Nanobody design against dephospho-CoA kinase from Ignicoccus

Target sequence: MVKLIIVTTGLPGSGKGTFAKVAEQLKIPVIVMGDIVRSEVVRRGLDLTPENIRRVALQLREEEGSIAVAKRVAEKIRGLESCAVVIDGVRSLDEVEVFRKLGKVVIISIEAPFEVRLGRVLKRGRVDDVSEEELRKRDELEISLGIDKVMRNAEIVIENVSTLQDFVDKSKRLLSELLRTYCY

Starting nanobody, numbered sequentially along the chain like the target: QVQLQESGGGLVQAGGSLRLSCAASGRTFSPNLMGWYRQAPGKERELVATISFLRDTDYADSVRGRFTIARDNAKNTVYLQMNSLNPEDTAVYYCNAEFKHVSLGETYDYWGQGTQVTVSS

Every structure and every effect on binding described here comes from computation rather than experiment.

Problem. In the binder's CDR3, Leu104 rests against target Asp148, Met151 and Arg152, and Tyr108 hydrogen-bonds to Arg152. What happens with L104A and Y108E together?

Solution. The mutant is predicted to bind worse, so the starting design stays. Neither new residue keeps a steady contact, the binder shifts, and His101 and Val102 lose hydrogen bonds to target Glu111. The original pair probably helps position the loop.

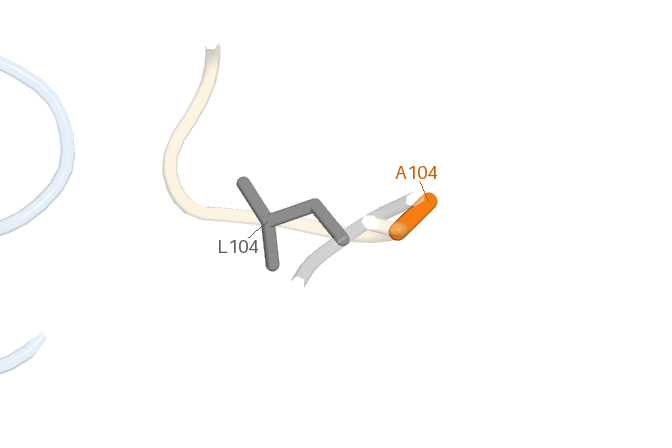
L104A, with the old binder overlaid on the new pose, the old side chain gray and the new orange; target residues, blue in these close-ups, are too distant to appear. The close-ups each come from a single predicted structure, whose polar contacts are dashed; some don't hold up in repeat predictions, and the text doesn't count them.

Problem. Binder Phe53, in CDR2, sits against the target's Ile156, Leu174, Glu177 and Leu178. How does F53N fare?

Solution. It ranks far worse and is dropped. The binder can no longer be placed reliably, probably because a small polar amide cannot replace an aromatic ring on this largely hydrophobic patch.

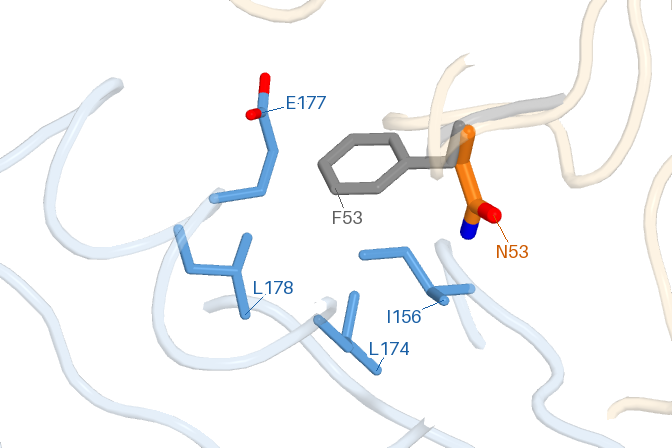
F53N overlaid on the earlier pose, with target Ile156, Leu174, Glu177 and Leu178.

Problem. Binder Ser30, in CDR1, only grazes target Glu155 and Ile156, while Phe53 covers the hydrophobic patch. What do S30G and F53G do?

Solution. Predicted binding is far worse, with no dependable pose, and the pair is discarded. Losing the ring is the likely cause, although added flexibility at position 30 could contribute.

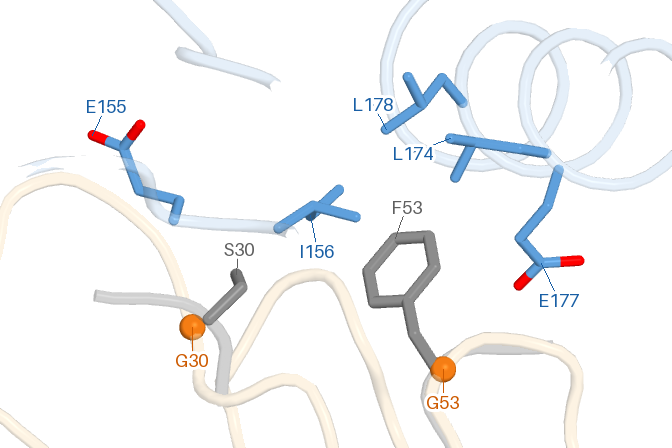
F53G and S30G overlaid on the earlier pose, near target Glu155, Ile156, Leu174 and Leu178.

Problem. Phe99 in the binder's CDR3 leans on target Glu155. What is the effect of adding a hydroxyl with F99Y?

Solution. The mutant ranks about the same, and Phe99 is retained. Tyrosine only brushes target Ala154 and Glu155, and its hydroxyl appears to find no partner.

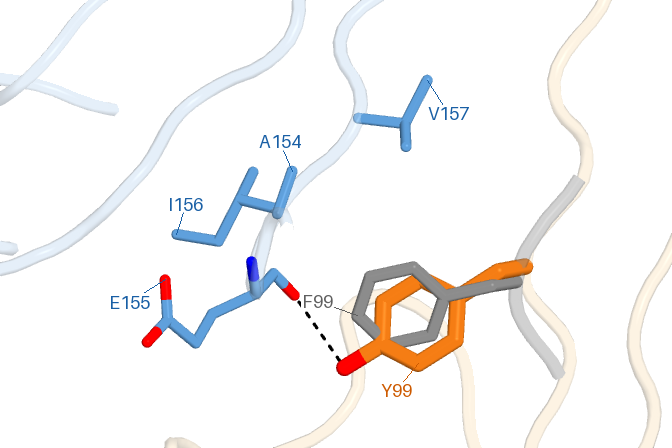
F99Y beside target Ala154, Glu155, Ile156 and Val157.

Problem. Binder Leu54, in CDR2, lies against target Arg173 and Leu174, and its backbone hydrogen-bonds to Arg173. How does L54T compare?

Solution. It is predicted to bind better and becomes the best design so far. Threonine keeps those contacts and adds a side-chain hydrogen bond to Arg173, while binder Asn32 settles against target Ile156. A small residue with both a methyl and a hydroxyl plausibly suits this border between hydrophobic and charged surface.

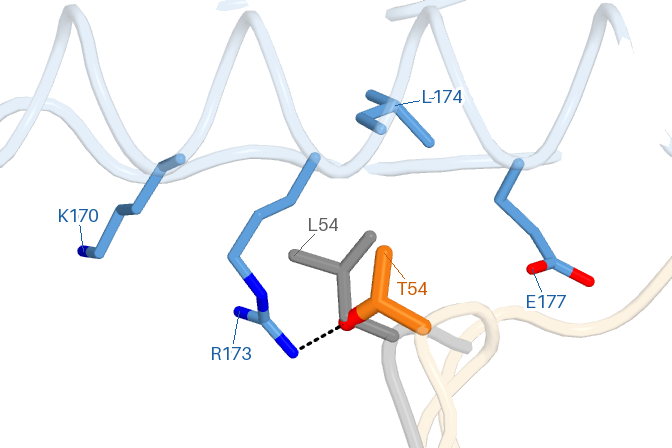
L54T with target Lys170, Arg173, Leu174 and Glu177.

Problem. Asn32 in CDR1 now touches target Ile156 and hydrogen-bonds to the backbone of target Val157. What follows from N32L?

Solution. The mutant ranks far worse and is set aside. Leucine makes only glancing contact with Val157, and binder Tyr108 loses its hydrogen bond to target Arg152. The likely problem is that leucine has no polar group to offer the target's backbone.

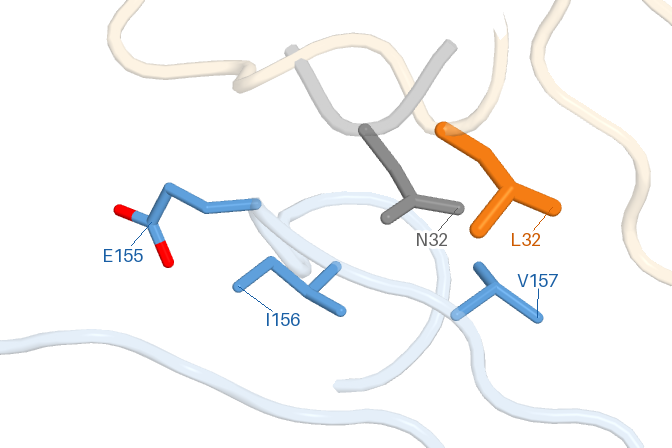
N32L next to target Glu155, Ile156 and Val157.

Problem. Binder Thr54 hydrogen-bonds to target Arg173. Ser103, in CDR3, touches target Glu111, bonds to it through its own backbone, and bonds to the backbone of target Ala112. What do T54L and S103V do?

Solution. Together they are predicted to bind far worse, and neither is kept. Leu54 gives up the side-chain hydrogen bond. Val103 reaches target Leu11 and Met151 but loses the Ala112 bond, and binder Val102 stops nestling against Glu111. Valine's branched side chain may crowd the loop.

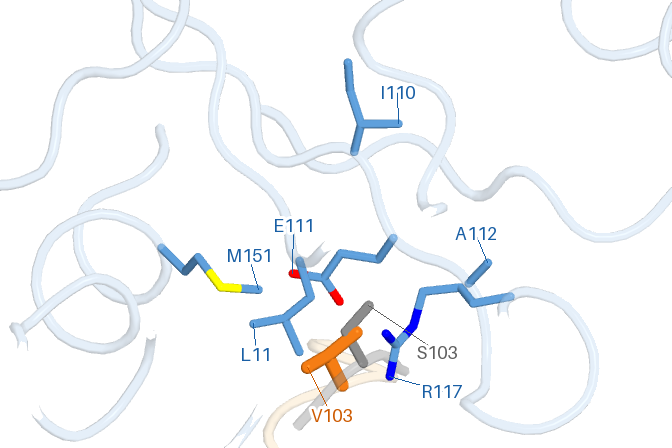
S103V among target Leu11, Glu111, Ala112 and Met151.

Problem. Binder Lys100, in CDR3, sits at the fringe of target Glu111, Val157 and Glu159. How does K100Y rank?

Solution. It ranks far worse, so lysine stays. Tyrosine skims the same residues, and the contacts do not explain the drop. One possibility is that the two glutamates favor a positive charge nearby.

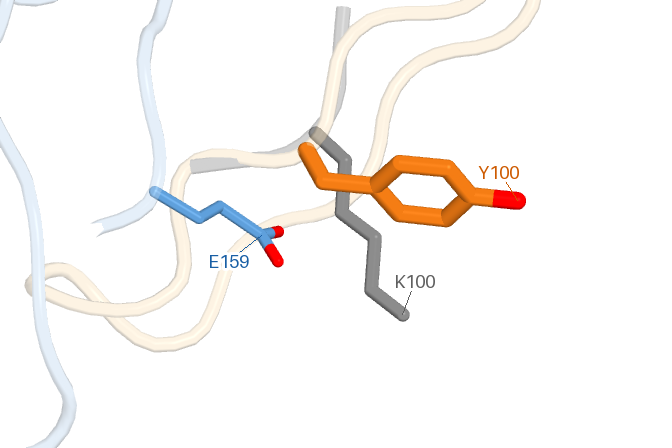
K100Y near target Glu159.

Problem. Again, binder Thr54 bonds to target Arg173, and Ser103 to target Glu111 and Ala112. What if T54L is paired with S103G?

Solution. This mutant ranks worse and is also dropped. Leu54 again lacks the side-chain bond, and Gly103 keeps only the backbone bond to Glu111. Since this and the valine mutant share T54L, the milder loss suggests that position 103 tolerates glycine more readily than valine.

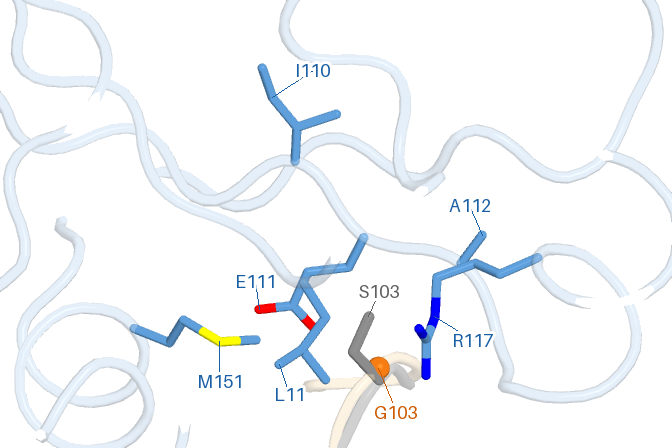
S103G among target Leu11, Glu111, Ala112 and Met151.

Problem. Binder Phe29, in CDR1, hardly reaches target Glu155, while Phe53 lies on target Ile156, Leu174, Glu177 and Leu178. What comes of F29N with F53W?

Solution. The pair is predicted to bind far worse, yields no trustworthy pose and is rejected. Tryptophan may be too large for the patch, though asparagine could also unsettle CDR1.

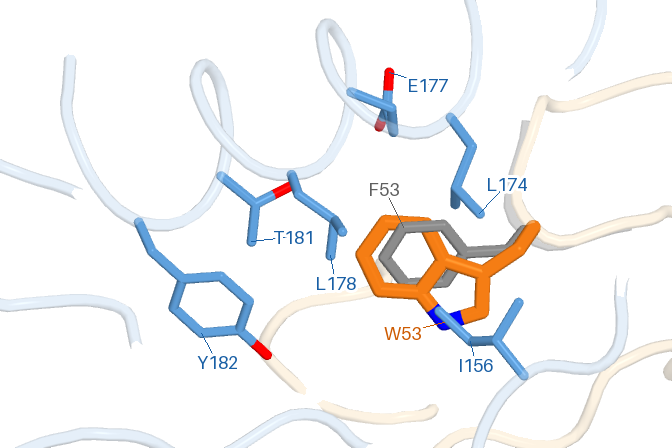
F53W with target Ile156, Leu174, Leu178, Thr181 and Tyr182.

Problem. Thr28 in the binder's CDR1 rests against target Arg100 and Glu155, and Phe53 occupies its hydrophobic patch. How do T28H and F53L fare?

Solution. They rank far worse and are not kept. The pose is again uncertain. Leucine is hydrophobic but may lack the ring's broad, flat surface, although its effect cannot be separated from the histidine's.

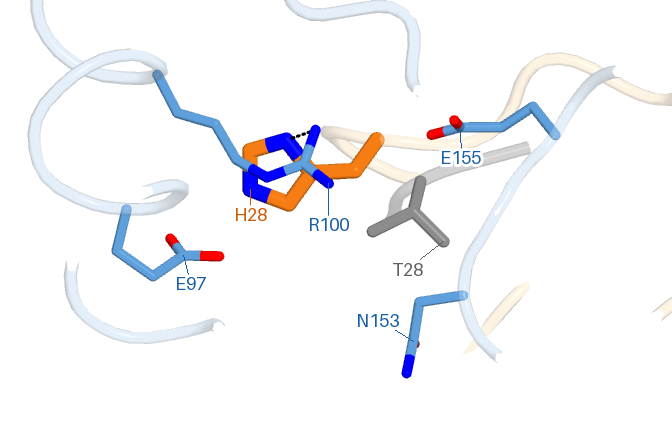
T28H near target Glu97, Arg100, Asn153 and Glu155.

Problem. Binder Phe29 just brushes target Glu155, and Glu98 in CDR3 has no lasting target contact. What happens with F29L and E98R?

Solution. The mutant is predicted to bind better and is the new best design so far. Leu29 fits against target Lys104 and Glu155, though binder Thr28 leaves target Arg100. Arg98 still makes no steady contact. The gain could reflect CDR1 packing, the charge reversal or both.

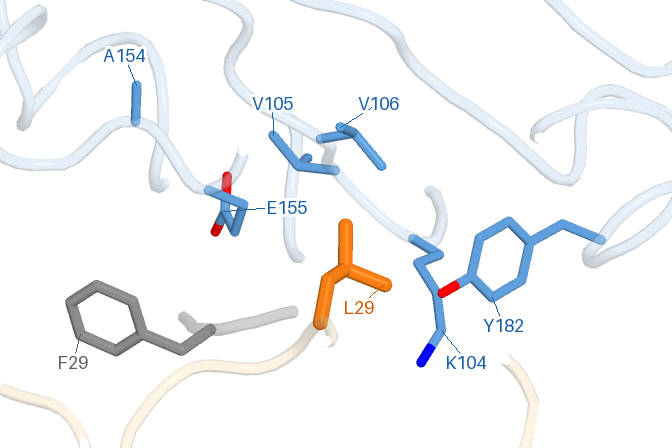
F29L beside target Lys104, Val106, Glu155 and Tyr182.

Problem. Binder Phe53 covers the patch around target Leu174, and Leu104 meets target Asp148, Met151 and Arg152. What is the result of F53L with L104A?

Solution. Predicted binding is far worse, and both mutations are discarded. No reliable pose emerges, probably because CDR2 and CDR3 lose hydrophobic surface at once.

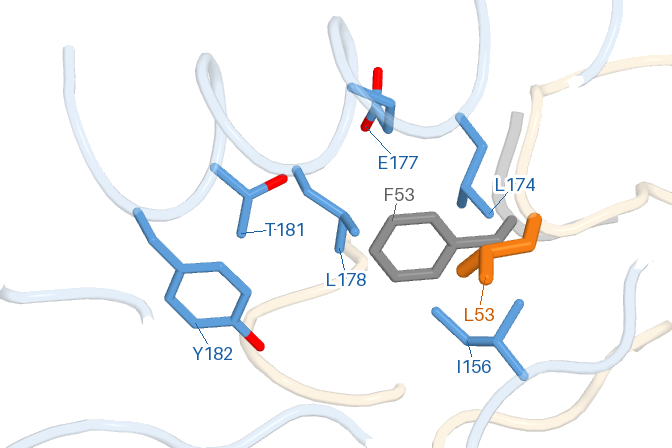
F53L with target Ile156, Leu174, Glu177 and Leu178.

Problem. Binder Thr28 now only skims target Glu155, while Ser103 still bonds to target Glu111 and Ala112. How do T28V and S103A compare?

Solution. The mutant ranks better, and both mutations are carried forward. Val28 sits against Glu155. Ala103 loses the Ala112 bond but keeps its packing and backbone bond with Glu111. Neither mutation can take sole credit, but small size seems to matter more than a hydroxyl at position 103.

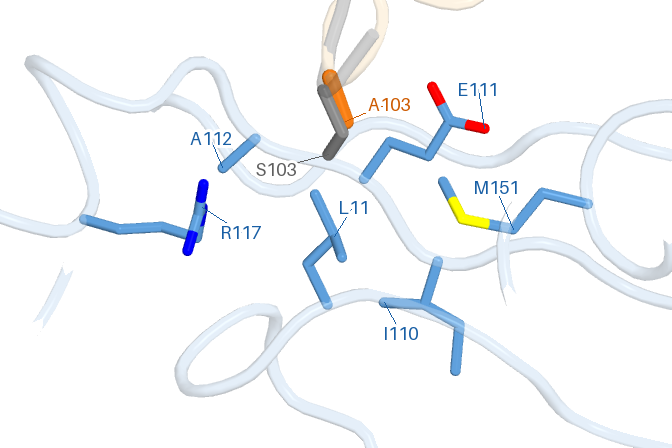
S103A among target Leu11, Glu111, Ala112 and Met151.

Problem. His101 in the binder's CDR3 lies against target Glu111 and hydrogen-bonds to it. What does H101L do?

Solution. It is predicted to bind worse, so histidine stays. Leucine touches target Glu111, Met151 and Arg152 but cannot make the hydrogen bond, and neighboring Val102 and Ala103 lose some packing. The polar link apparently matters more than the added nonpolar contact.

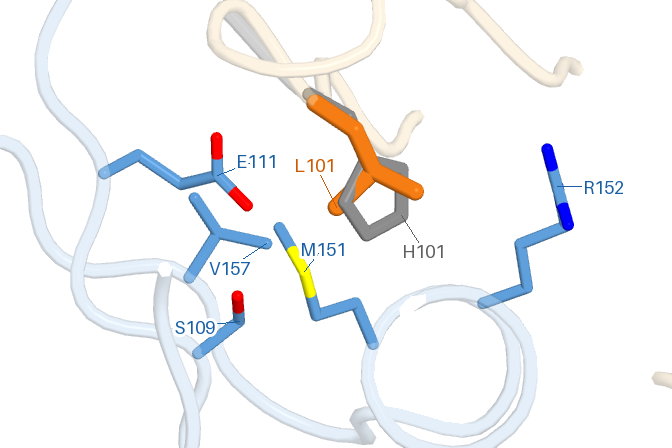
H101L with target Ser109, Glu111, Met151 and Arg152.

Problem. Binder Val102 tucks against target Glu111, Ala112, Pro113 and Glu159, with a backbone hydrogen bond to Glu111. How does V102D fare?

Solution. The mutant ranks worse and is dropped. The backbone bond survives, but the packing disappears and the aspartate sits close to Glu159. Repulsion between like charges probably compounds the lost fit.

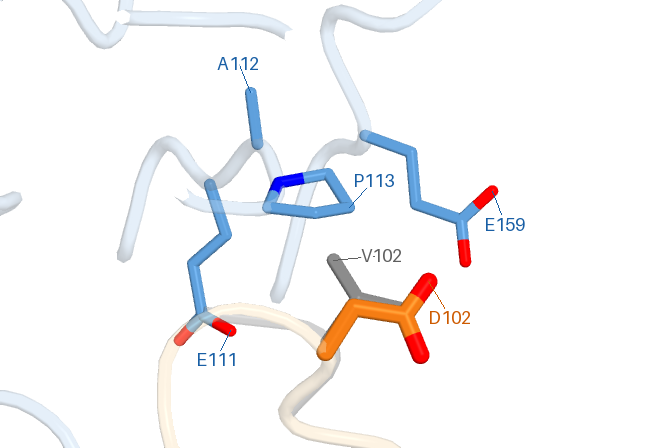
V102D beside target Glu111, Ala112, Pro113 and Glu159.

Problem. In the best design so far, binder Leu29 only lightly touches target Lys104 and Glu155, and Pro31, also in CDR1, grazes Glu155. What follows from L29A and P31D?

Solution. They are predicted to bind worse and are not adopted. Both positions remain marginal contacts, but binder Asn32 loses a backbone-to-backbone hydrogen bond with Glu155. Removing proline's rigidity, adding an acid near Glu155 or shrinking Leu29 could each disturb the loop.

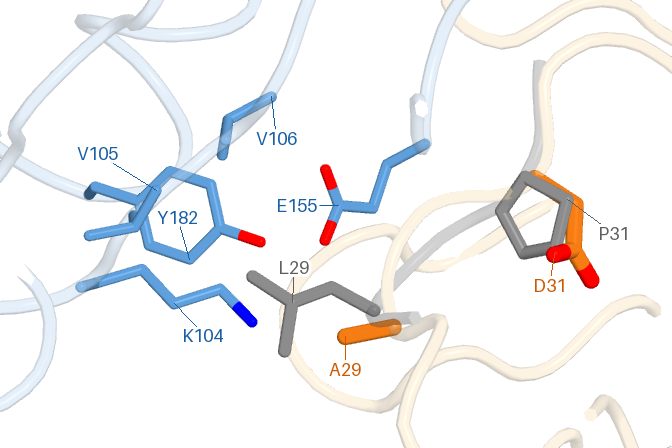
L29A and P31D near target Lys104, Val106, Glu155 and Tyr182.

Problem. Binder Leu29 skims target Lys104 and Glu155, and Thr54 now simply rests against target Arg173. What happens when L29F and T54L restore the starting residues?

Solution. The mutant ranks worse, so Leu29 and Thr54 remain. Phe29 reaches target Val106, Glu155, Leu178 and Tyr182, and Leu54 touches Arg173 and Leu174, with a backbone bond to Arg173. Binder framework residue Asn73 loses contact with target Thr181. These broader contacts do not explain the decline, though it agrees with the earlier gain from L54T.

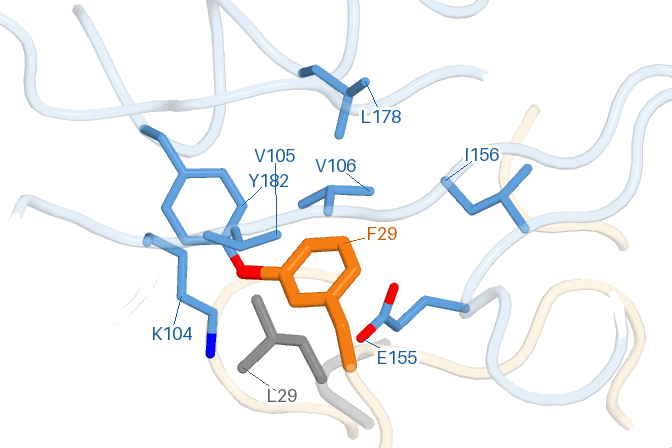
L29F with target Lys104, Val106, Glu155, Leu178 and Tyr182.

The best design overall carries T28V, F29L, L54T, E98R and S103A. It is predicted to bind far better than the starting nanobody, and its interface is modelled with confidence.

Final sequence: QVQLQESGGGLVQAGGSLRLSCAASGRVLSPNLMGWYRQAPGKERELVATISFTRDTDYADSVRGRFTIARDNAKNTVYLQMNSLNPEDTAVYYCNARFKHVALGETYDYWGQGTQVTVSS

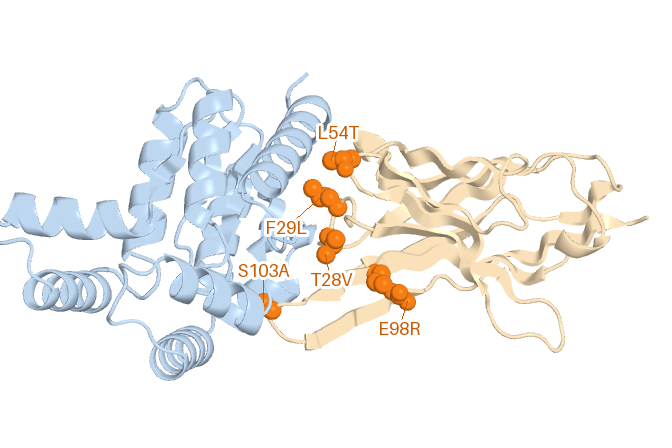
The whole final complex, with the target pale blue, the binder pale orange and side chains that differ from the start as orange spheres.

For this target, the predictions favor phenylalanine at binder position 53, covering target Ile156, Leu174, Glu177 and Leu178. Every mutant that replaces it loses a reliable pose, although only asparagine is tested alone. Beside it, threonine is preferred to leucine at 54, even though its extra hydrogen bond does not persist. Binder Arg55 and Asp56, never varied, form salt bridges with target Glu177 and Arg173, respectively.

In CDR3, the predictions favor a hydrogen-bonding His101, a nonpolar Val102 and a small alanine or serine at 103, all gathered around target Glu111, with Lys100 nearby. Binder Leu104, Glu106 and Tyr108 converge on target Arg152 through packing, a salt bridge and a hydrogen bond. In CDR1, they favor polar Asn32 against the target's Glu155 to Val157 stretch. Val28 and Leu29, like Arg98 in CDR3, belong to the best design but are never tested singly.

The changes to avoid, on these predictions, are replacing Phe53 or Lys100, putting leucine in place of the hydrogen-bonding residues at 32 or 101, adding an acid at 102, crowding position 103, and removing Leu104 and Tyr108 together. Touching more of the target does not by itself improve predicted binding.